A surface that mixes an exposed tryptophan with charged side chains and bare loop backbone poses an awkward chemical problem: a binder has to cover the greasy parts while replacing the water it strips from the polar ones. Here that surface belonged to a bacterial thiol reductase, thioredoxin, and the binder was an antibody Fv.

Target sequence: MNRGILYFSAPWCGPCKVMSPLIEQMEKQGKIKVKKINVDYDAQMPQKYSVKSVPTLILTDLDGNEISRKIGNLSEQQIQDFYNG

Starting design: VH: EVQLVESGGGLVQPGGSLRLSCAASGFTFRDFPMHWVRQAPGKGLEWVASIRTISGRTSYADSVKGRFTISADTSKNTAYLQMNSLRAEDTAVYYCARIGRISGGGDEDPLRFAYWGQGTLVTVSS VL: DIQMTQSPSSLSASVGDRVTITCRASQSIGNNLAWYQQKPGKAPKLLIYSASTLQSGVPSRFSGSRSGTDFTLTISSLQPEDFATYYCQQMSLITMSATFGQGTKVEIK

Every structure, gain, loss and tie described here was estimated by computer, not measured. The prefixes H: and L: mark the binder's heavy and light chains, and unprefixed residues belong to the target. Numbering runs sequentially along each chain and follows no antibody scheme.

At the start, the target's Trp12 was surrounded by H:Phe32, H:Pro33, H:Ile99, H:Ile102, H:Leu111, L:Leu93 and L:Met96, while CDR-H2 met the stretch from Val39 to Ala43. Each step was built on the best design so far, called the baseline.

Step 1 swapped H:Asp31 to Leu and H:Leu111 to Met. Per the model, binding moved neither up nor down appreciably, and the baseline stayed. In CDR-H1, the leucine still lay against Pro11 but lacked the aspartate's backbone hydrogen bond to Trp12. In CDR-H3, methionine took over the contact with Trp12, plausibly because one flexible hydrophobic side chain could stand in for another.

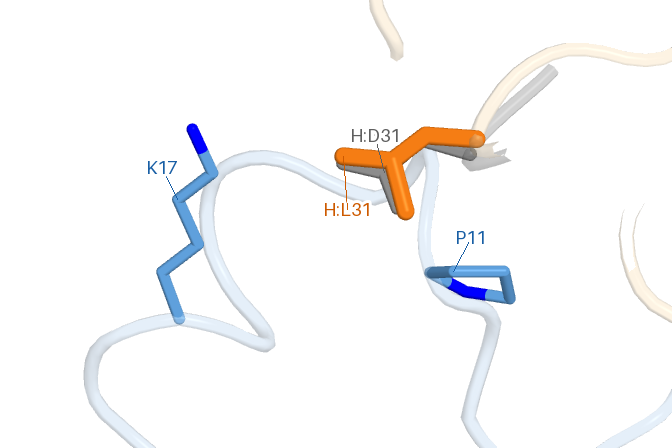
H:Asp31 to Leu near Pro11 and Lys17, with the old side chain gray, the new one orange and target residues blue. Only one of the repeated predictions is pictured each time, with dashes for its possible hydrogen bonds; some don't hold up in repeat predictions, and the text doesn't count them.

Step 2 changed H:Arg52 to Tyr, H:Gly104 to Trp and H:Leu111 to Gly. This binder was predicted to stick far worse than the baseline and was dropped. H:Arg52 had paired with Asp40 and bonded to the Val39 backbone, H:Gly104 had grazed Pro15, and H:Leu111 had helped cover Trp12. The variant could not be placed reliably, so lost charge, added bulk and lost packing all remained possible causes.

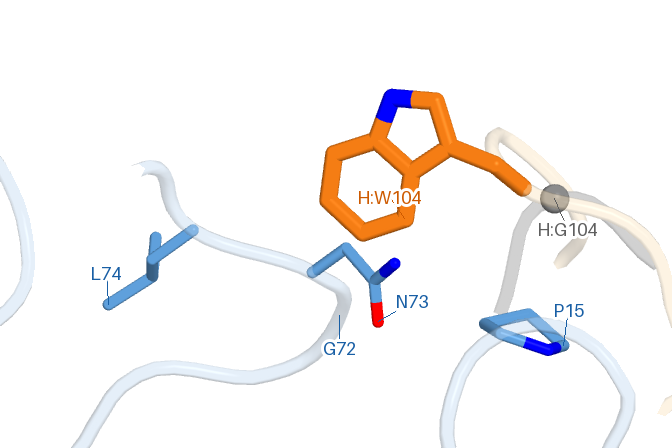
H:Gly104 to Trp, with target Pro15, Gly72, Asn73 and Leu74.

Step 3 swapped H:Arg101 to Glu and H:Asp109 to Glu, both in CDR-H3. Predicted affinity came out ahead, making this the baseline. The arginine had held its positive charge near Lys17; glutamate kept the contact with Gly14 and formed a salt bridge to that lysine. Turning repulsion into attraction was the likeliest explanation, although H:Glu109, newly brushing Ser53, may have contributed.

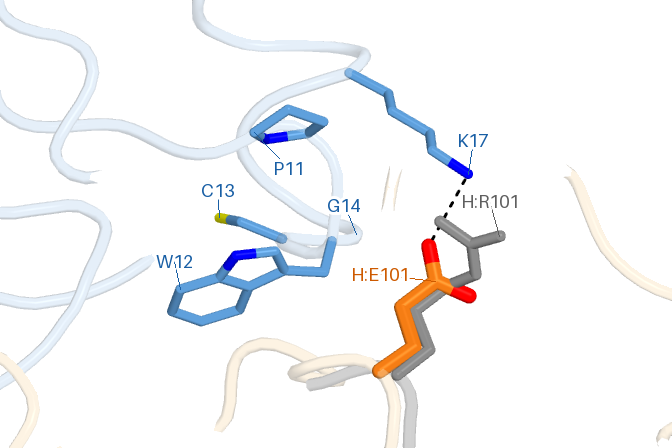
H:Arg101 to Glu, with target Trp12, Gly14 and Lys17.

Step 4 changed H:Arg57 to Met and H:Ile99 to Val. Modelled binding moved sharply downward, and neither swap was kept. The CDR-H2 arginine had hydrogen-bonded to the backbone of Val39 and Asp40, whereas methionine, whose side chain has no donor, merely rested on Asp40 and Tyr41. The shorter valine lost steady contact with Trp12, so either change could have been costly.

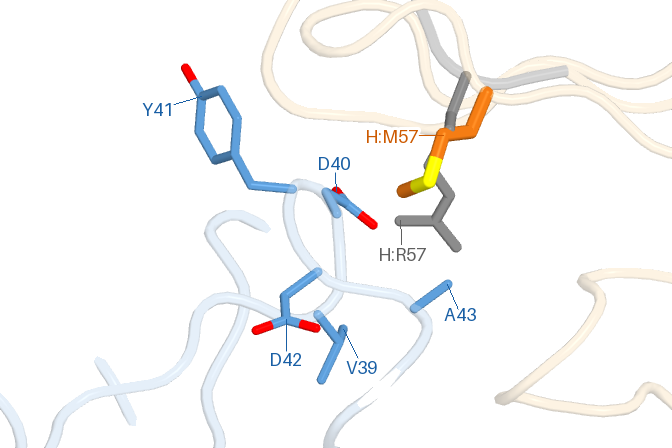
H:Arg57 to Met beside the target stretch from Val39 to Ala43.

Step 5 combined H:Arg52 to Gln with H:Arg57 to Met. The binder was expected to hold far more weakly than the baseline and was discarded. No dependable pose emerged. Both arginines had gripped the loop at Val39 and Asp40, and removing their charges together probably deprived it of well-matched partners.

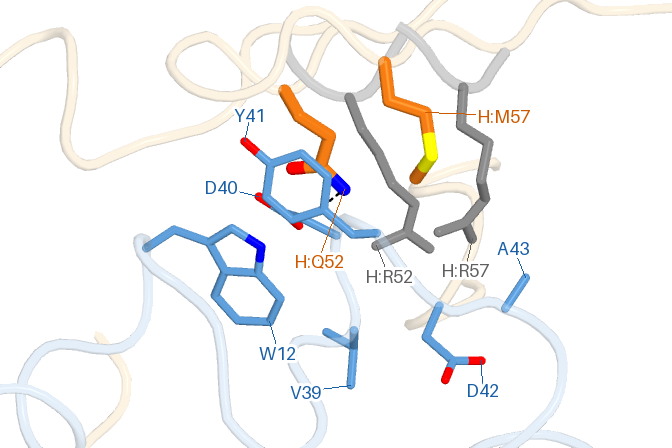
H:Arg52 to Gln and H:Arg57 to Met, with target Trp12, Val39, Asp40 and Tyr41.

Step 6 altered CDR-H1, taking H:Arg30 to Ala, H:Asp31 to Ser and H:Pro33 to Gly. Computed affinity came out behind, so the baseline stood. Position H:30 had no stable contact in either form, and serine kept Pro11 while making a backbone bond to Trp12. Glycine, however, gave up the proline's packing on Trp12 and may also have loosened the loop.

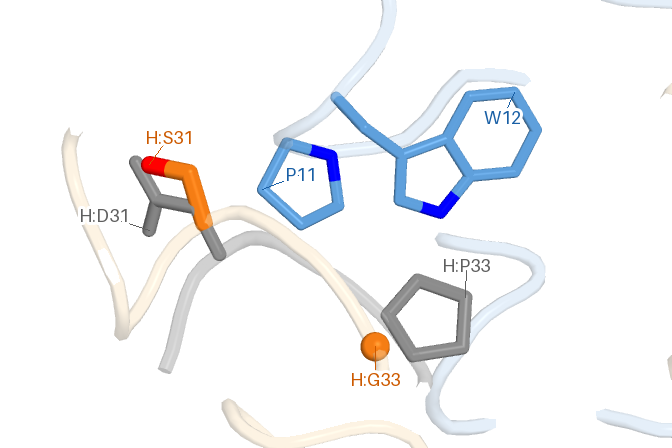
H:Asp31 to Ser and H:Pro33 to Gly, with target Pro11 and Trp12.

Step 7 swapped H:Pro33 to Leu and H:Gly104 to Glu. In the model, binding fell steeply, and the pair was dropped. The proline had sat against Trp12, and the glycine had skimmed Pro15 and Asn73. Both residue types have unusual backbone preferences, so loop shape may have suffered, but there was no trustworthy structure to check.

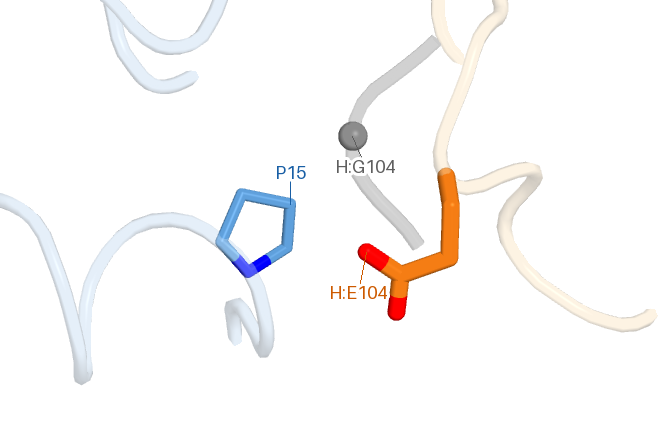
H:Gly104 to Glu, with target Pro15.

Step 8 changed H:Asp31 to Ile and H:Phe32 to Asp. The resulting binder was predicted to stick much less well and was set aside. The original residues had touched Pro11 and Trp12, respectively; where their replacements sat was uncertain. Burying a carboxylate against an indole, in place of an aromatic ring, would plausibly carry a large cost in shedding water.

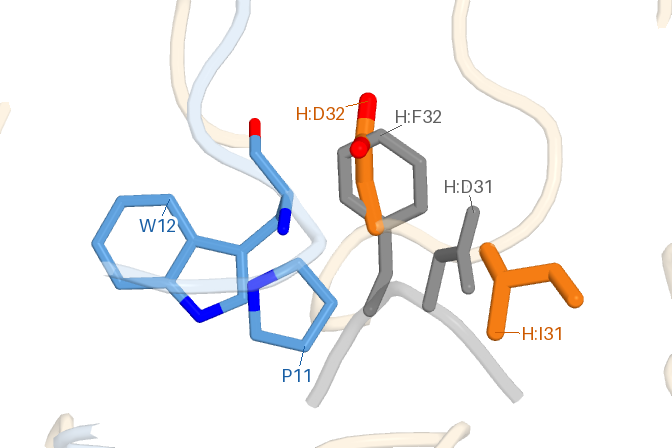
H:Asp31 to Ile and H:Phe32 to Asp, with target Pro11 and Trp12.

Step 9 took H:Arg30 to Asn and H:Ser103 to Asp. Estimated affinity came out far behind the baseline, which was retained. Position H:30 still made no lasting contact, and H:103 still only grazed Pro15. Nearby, H:Glu101 slipped off Gly14, but the contacts did not explain so large a loss.

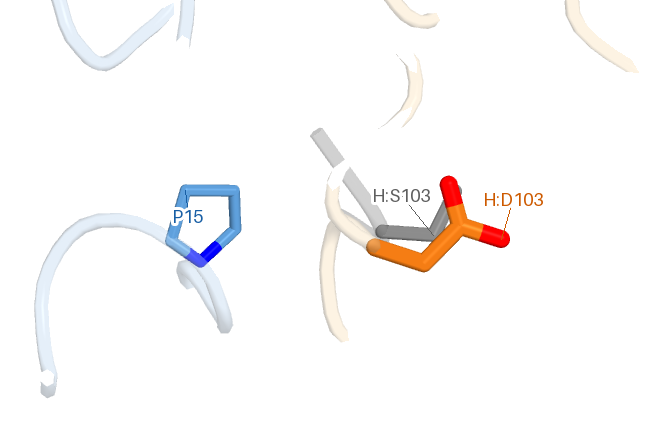
H:Ser103 to Asp, with target Pro15.

Step 10 swapped L:Ser28 to Phe and L:Leu93 to Phe. Per the model, binding moved upward, and both entered the baseline. In CDR-L3, L:Phe93 kept the leucine's contacts with Trp12, Val51, Lys52 and Ser53 and also reached Val39 and Val54. Better filling of this space seemed the likelier cause, since L:28 in CDR-L1 never engaged the target steadily. Meanwhile, the salt bridge to Lys17 passed from H:Glu101 to H:Asp31.

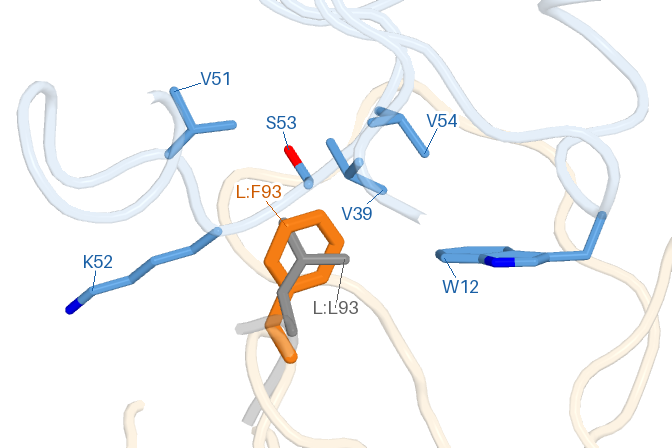
L:Leu93 to Phe among target Trp12, Val39 and Val51 through Val54.

Step 11 changed H:Asp31 to Gly, H:Ile99 to Lys and H:Glu108 to Leu. This binder was computed to hold far worse than the baseline and went no further. Its pose was unresolved, but the swaps removed the acids paired with Lys17 and Lys52 and put a charge where isoleucine had lain against Trp12. Any of these could have hurt.

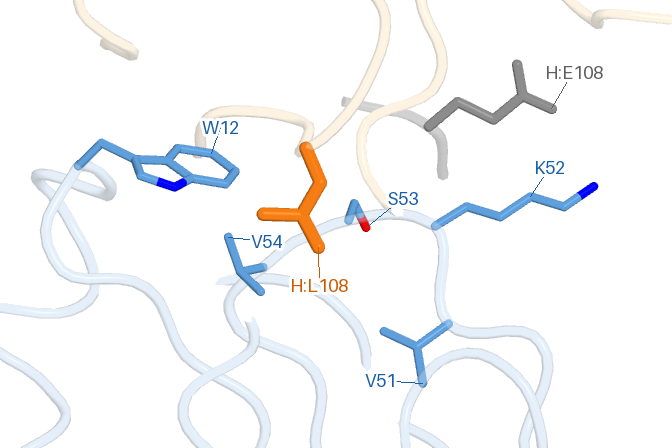
H:Glu108 to Leu, laid onto the earlier design's pose, with target Trp12 and Val51 through Val54.

Step 12 swapped H:Phe32 to Leu and L:Phe93 to Met. Predicted affinity trailed by a wide margin, so both phenylalanines stayed. Each replacement touched the same target residues as before, although H:Asp31 lost its hold on Pro11 and Trp12, and H:Ile54 came off Asp40. Touching the same neighbours need not mean fitting them equally well, and flat, rigid rings may have suited Trp12 better.

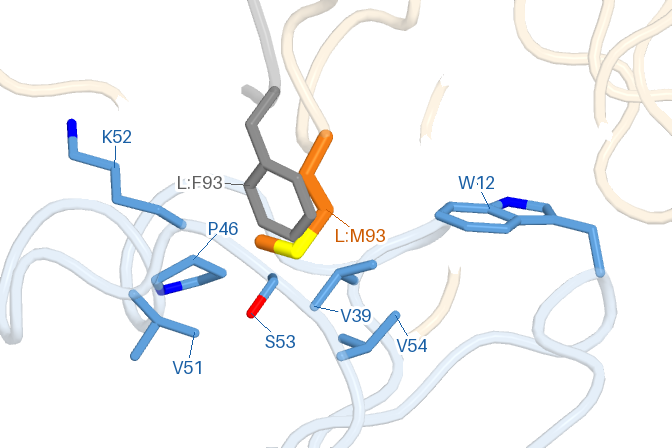
L:Phe93 to Met, with target Trp12, Val39, Pro46 and Val51 through Val54.

Step 13 took H:Arg57 to Ala, H:Glu109 to Phe and H:Arg112 to His. Modelled binding dropped far below the baseline, and none was adopted. Alanine lost the arginine's bonds to the Val39 and Asp40 backbone. Phenylalanine packed more widely than glutamate, reaching Val39 and Val51, but forfeited a hydrogen bond to the Val54 backbone; H:112 remained without a steady partner. Extra hydrophobic contact apparently could not repay the losses.

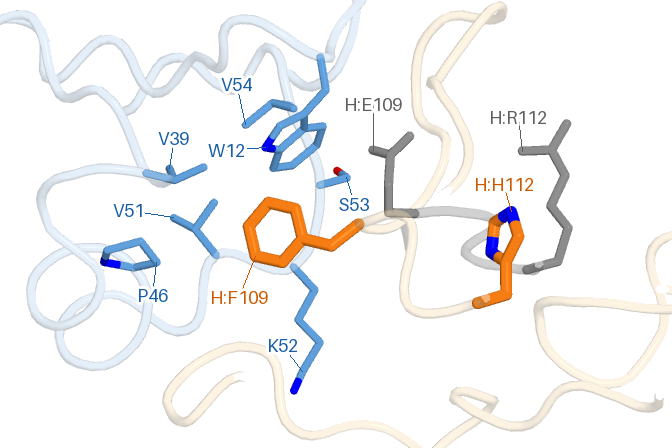
H:Glu109 to Phe and H:Arg112 to His, with target Trp12, Val39 and Val51 through Val54.

Step 14 changed H:Asp31 to Leu and L:Phe93 to Leu. The binder was predicted to stick worse, leaving the baseline unchanged. L:Leu93 no longer reached Val39 or Val54, while H:Leu31 kept Pro11 but lost the Trp12 bond and the Lys17 salt bridge. Its tolerance in step 1 pointed suspicion at L:93, though that salt bridge had not existed then.

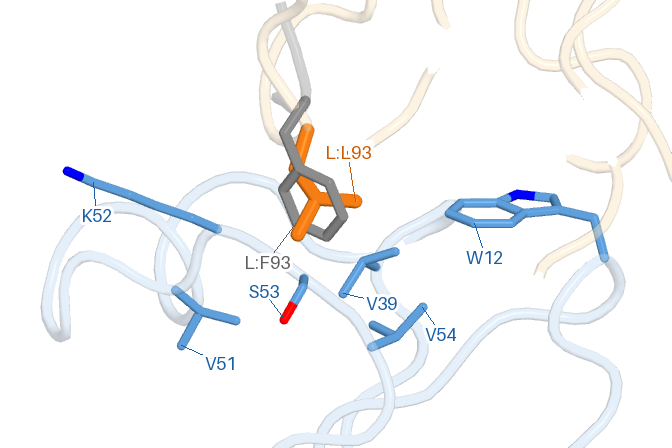
L:Phe93 to Leu, with target Trp12, Val39 and Val51 through Val54.

Step 15 swapped H:Ile102 to Val, H:Gly106 to Lys and L:Ile94 to Tyr. Computed affinity came out ahead, and all three were carried forward. Where L:Ile94 had met only Pro46, tyrosine also covered Gln47, Val51 and Lys52 and hydrogen-bonded to the Val51 backbone. H:Val102 stayed against Trp12 and Cys13 and regained backbone bonds to Trp12 and Gly14, while H:Lys106 preserved the glycine's backbone bond to Ser53. The tyrosine's ring and hydroxyl offered an attractive explanation, but its share was not isolated.

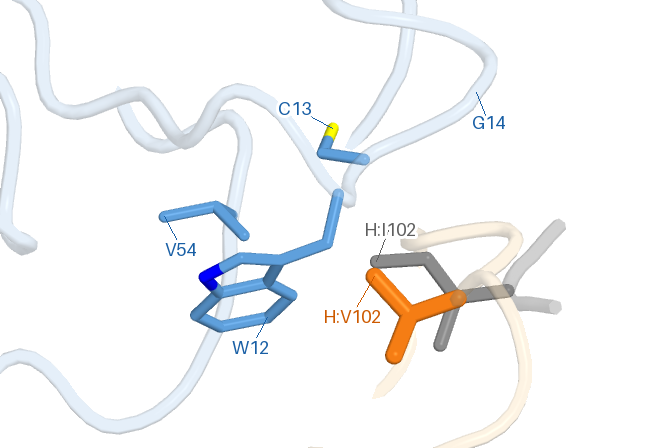
H:Ile102 to Val, with target Trp12, Cys13, Gly14 and Val54.

Step 16 changed H:Ile54 to Thr and L:Tyr94 to Arg. According to the model, binding moved downward, and the baseline held. Threonine kept Tyr41 and traded packing on Asp40 for a hydrogen bond. Arginine only brushed Gln47, abandoning the tyrosine's broad footprint, which looked like the greater sacrifice.

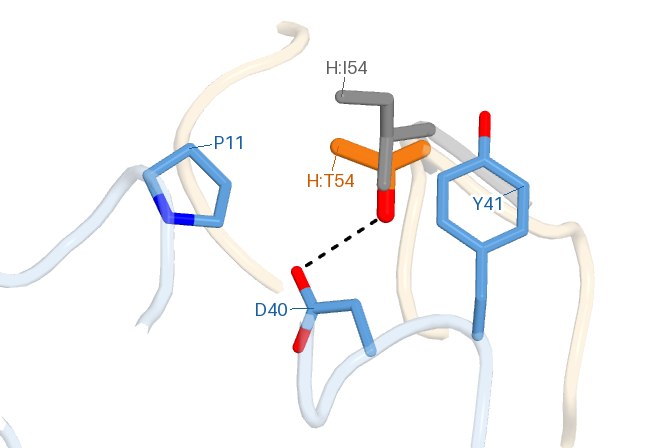
H:Ile54 to Thr, with target Pro11, Asp40 and Tyr41.

Step 17 took H:Glu108 to Leu and H:Glu109 to Leu. This binder was expected to stick far worse and was not kept. H:Leu108 found Ile71 and Gly72 but lost the salt bridge to Lys52. H:Leu109 still touched Ser53, without the former hydrogen bonds to Lys52, Ser53 and Val54. This edge of the target seemed to need polar partners.

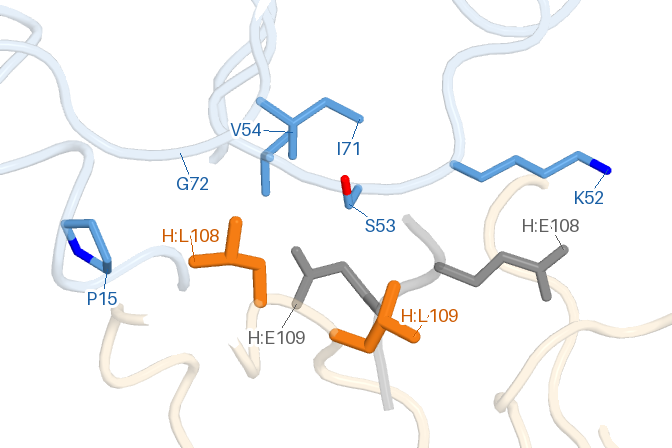
H:Glu108 to Leu and H:Glu109 to Leu, with target Lys52, Ser53, Val54, Ile71 and Gly72.

Step 18 swapped H:Arg52 to Glu and L:Tyr94 to Phe. Predicted affinity came out far behind, and the variant was rejected. The antibody adopted a different pose, with H:Glu52 grazing Lys35 and L:Phe94 on a patch including Ile5, Val34 and Leu62. Repulsion between the new glutamate and Asp40 may have disfavored the original arrangement; the cost of losing the tyrosine's bond to Val51 could not be separated out.

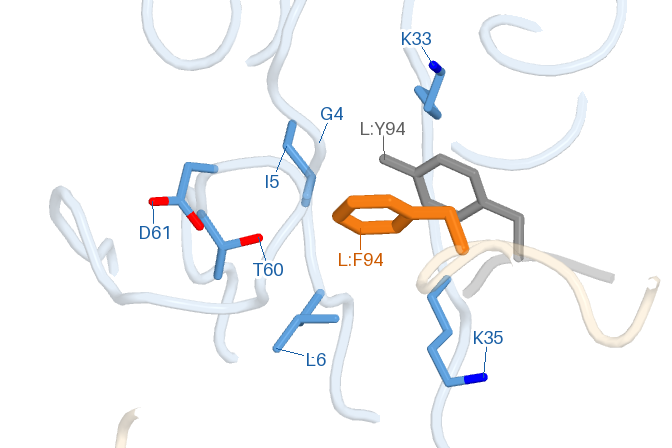
L:Tyr94 to Phe, with the old binder laid onto the new pose, near target Gly4, Ile5, Lys33 and Lys35.

The best design overall came from step 15 and was predicted to bind far better than the start, with a confidently modelled interface. It carried H:Arg101 to Glu, H:Ile102 to Val, H:Gly106 to Lys, H:Asp109 to Glu, L:Ser28 to Phe, L:Leu93 to Phe and L:Ile94 to Tyr.

Final design: VH: EVQLVESGGGLVQPGGSLRLSCAASGFTFRDFPMHWVRQAPGKGLEWVASIRTISGRTSYADSVKGRFTISADTSKNTAYLQMNSLRAEDTAVYYCARIGEVSGGKDEEPLRFAYWGQGTLVTVSS VL: DIQMTQSPSSLSASVGDRVTITCRASQFIGNNLAWYQQKPGKAPKLLIYSASTLQSGVPSRFSGSRSGTDFTLTISSLQPEDFATYYCQQMSFYTMSATFGQGTKVEIK

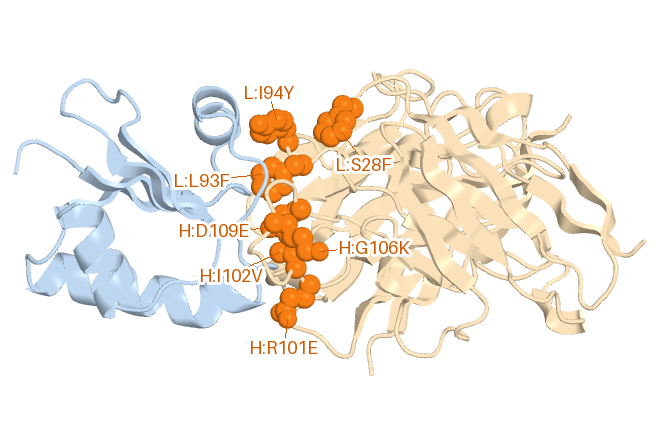
The whole final complex, with the target pale blue, the binder pale orange and side chains that differ from the start as orange spheres.

Because swaps always came in groups, the lessons for single positions remained inferences. The predictions favored a snug hydrophobic enclosure for Trp12, with aromatic rings at H:32 and L:93, proline at H:33, and nonpolar side chains at H:99, H:102 and H:111. Beside it, they favored tyrosine at L:94, able both to pack and to bond to the Val51 backbone.

Around that core, they favored matched polar chemistry: arginines at H:52 and H:57 for Asp40 and the neighbouring backbone, acids at H:31 and H:101 near Lys17, and glutamates at H:108 and H:109 for Lys52 through Val54. They disfavored designs that shrank or charged the tryptophan's enclosure, set like charges together, or gave up the hydrogen bonds around Asp40 and Ser53 for greasy contact alone.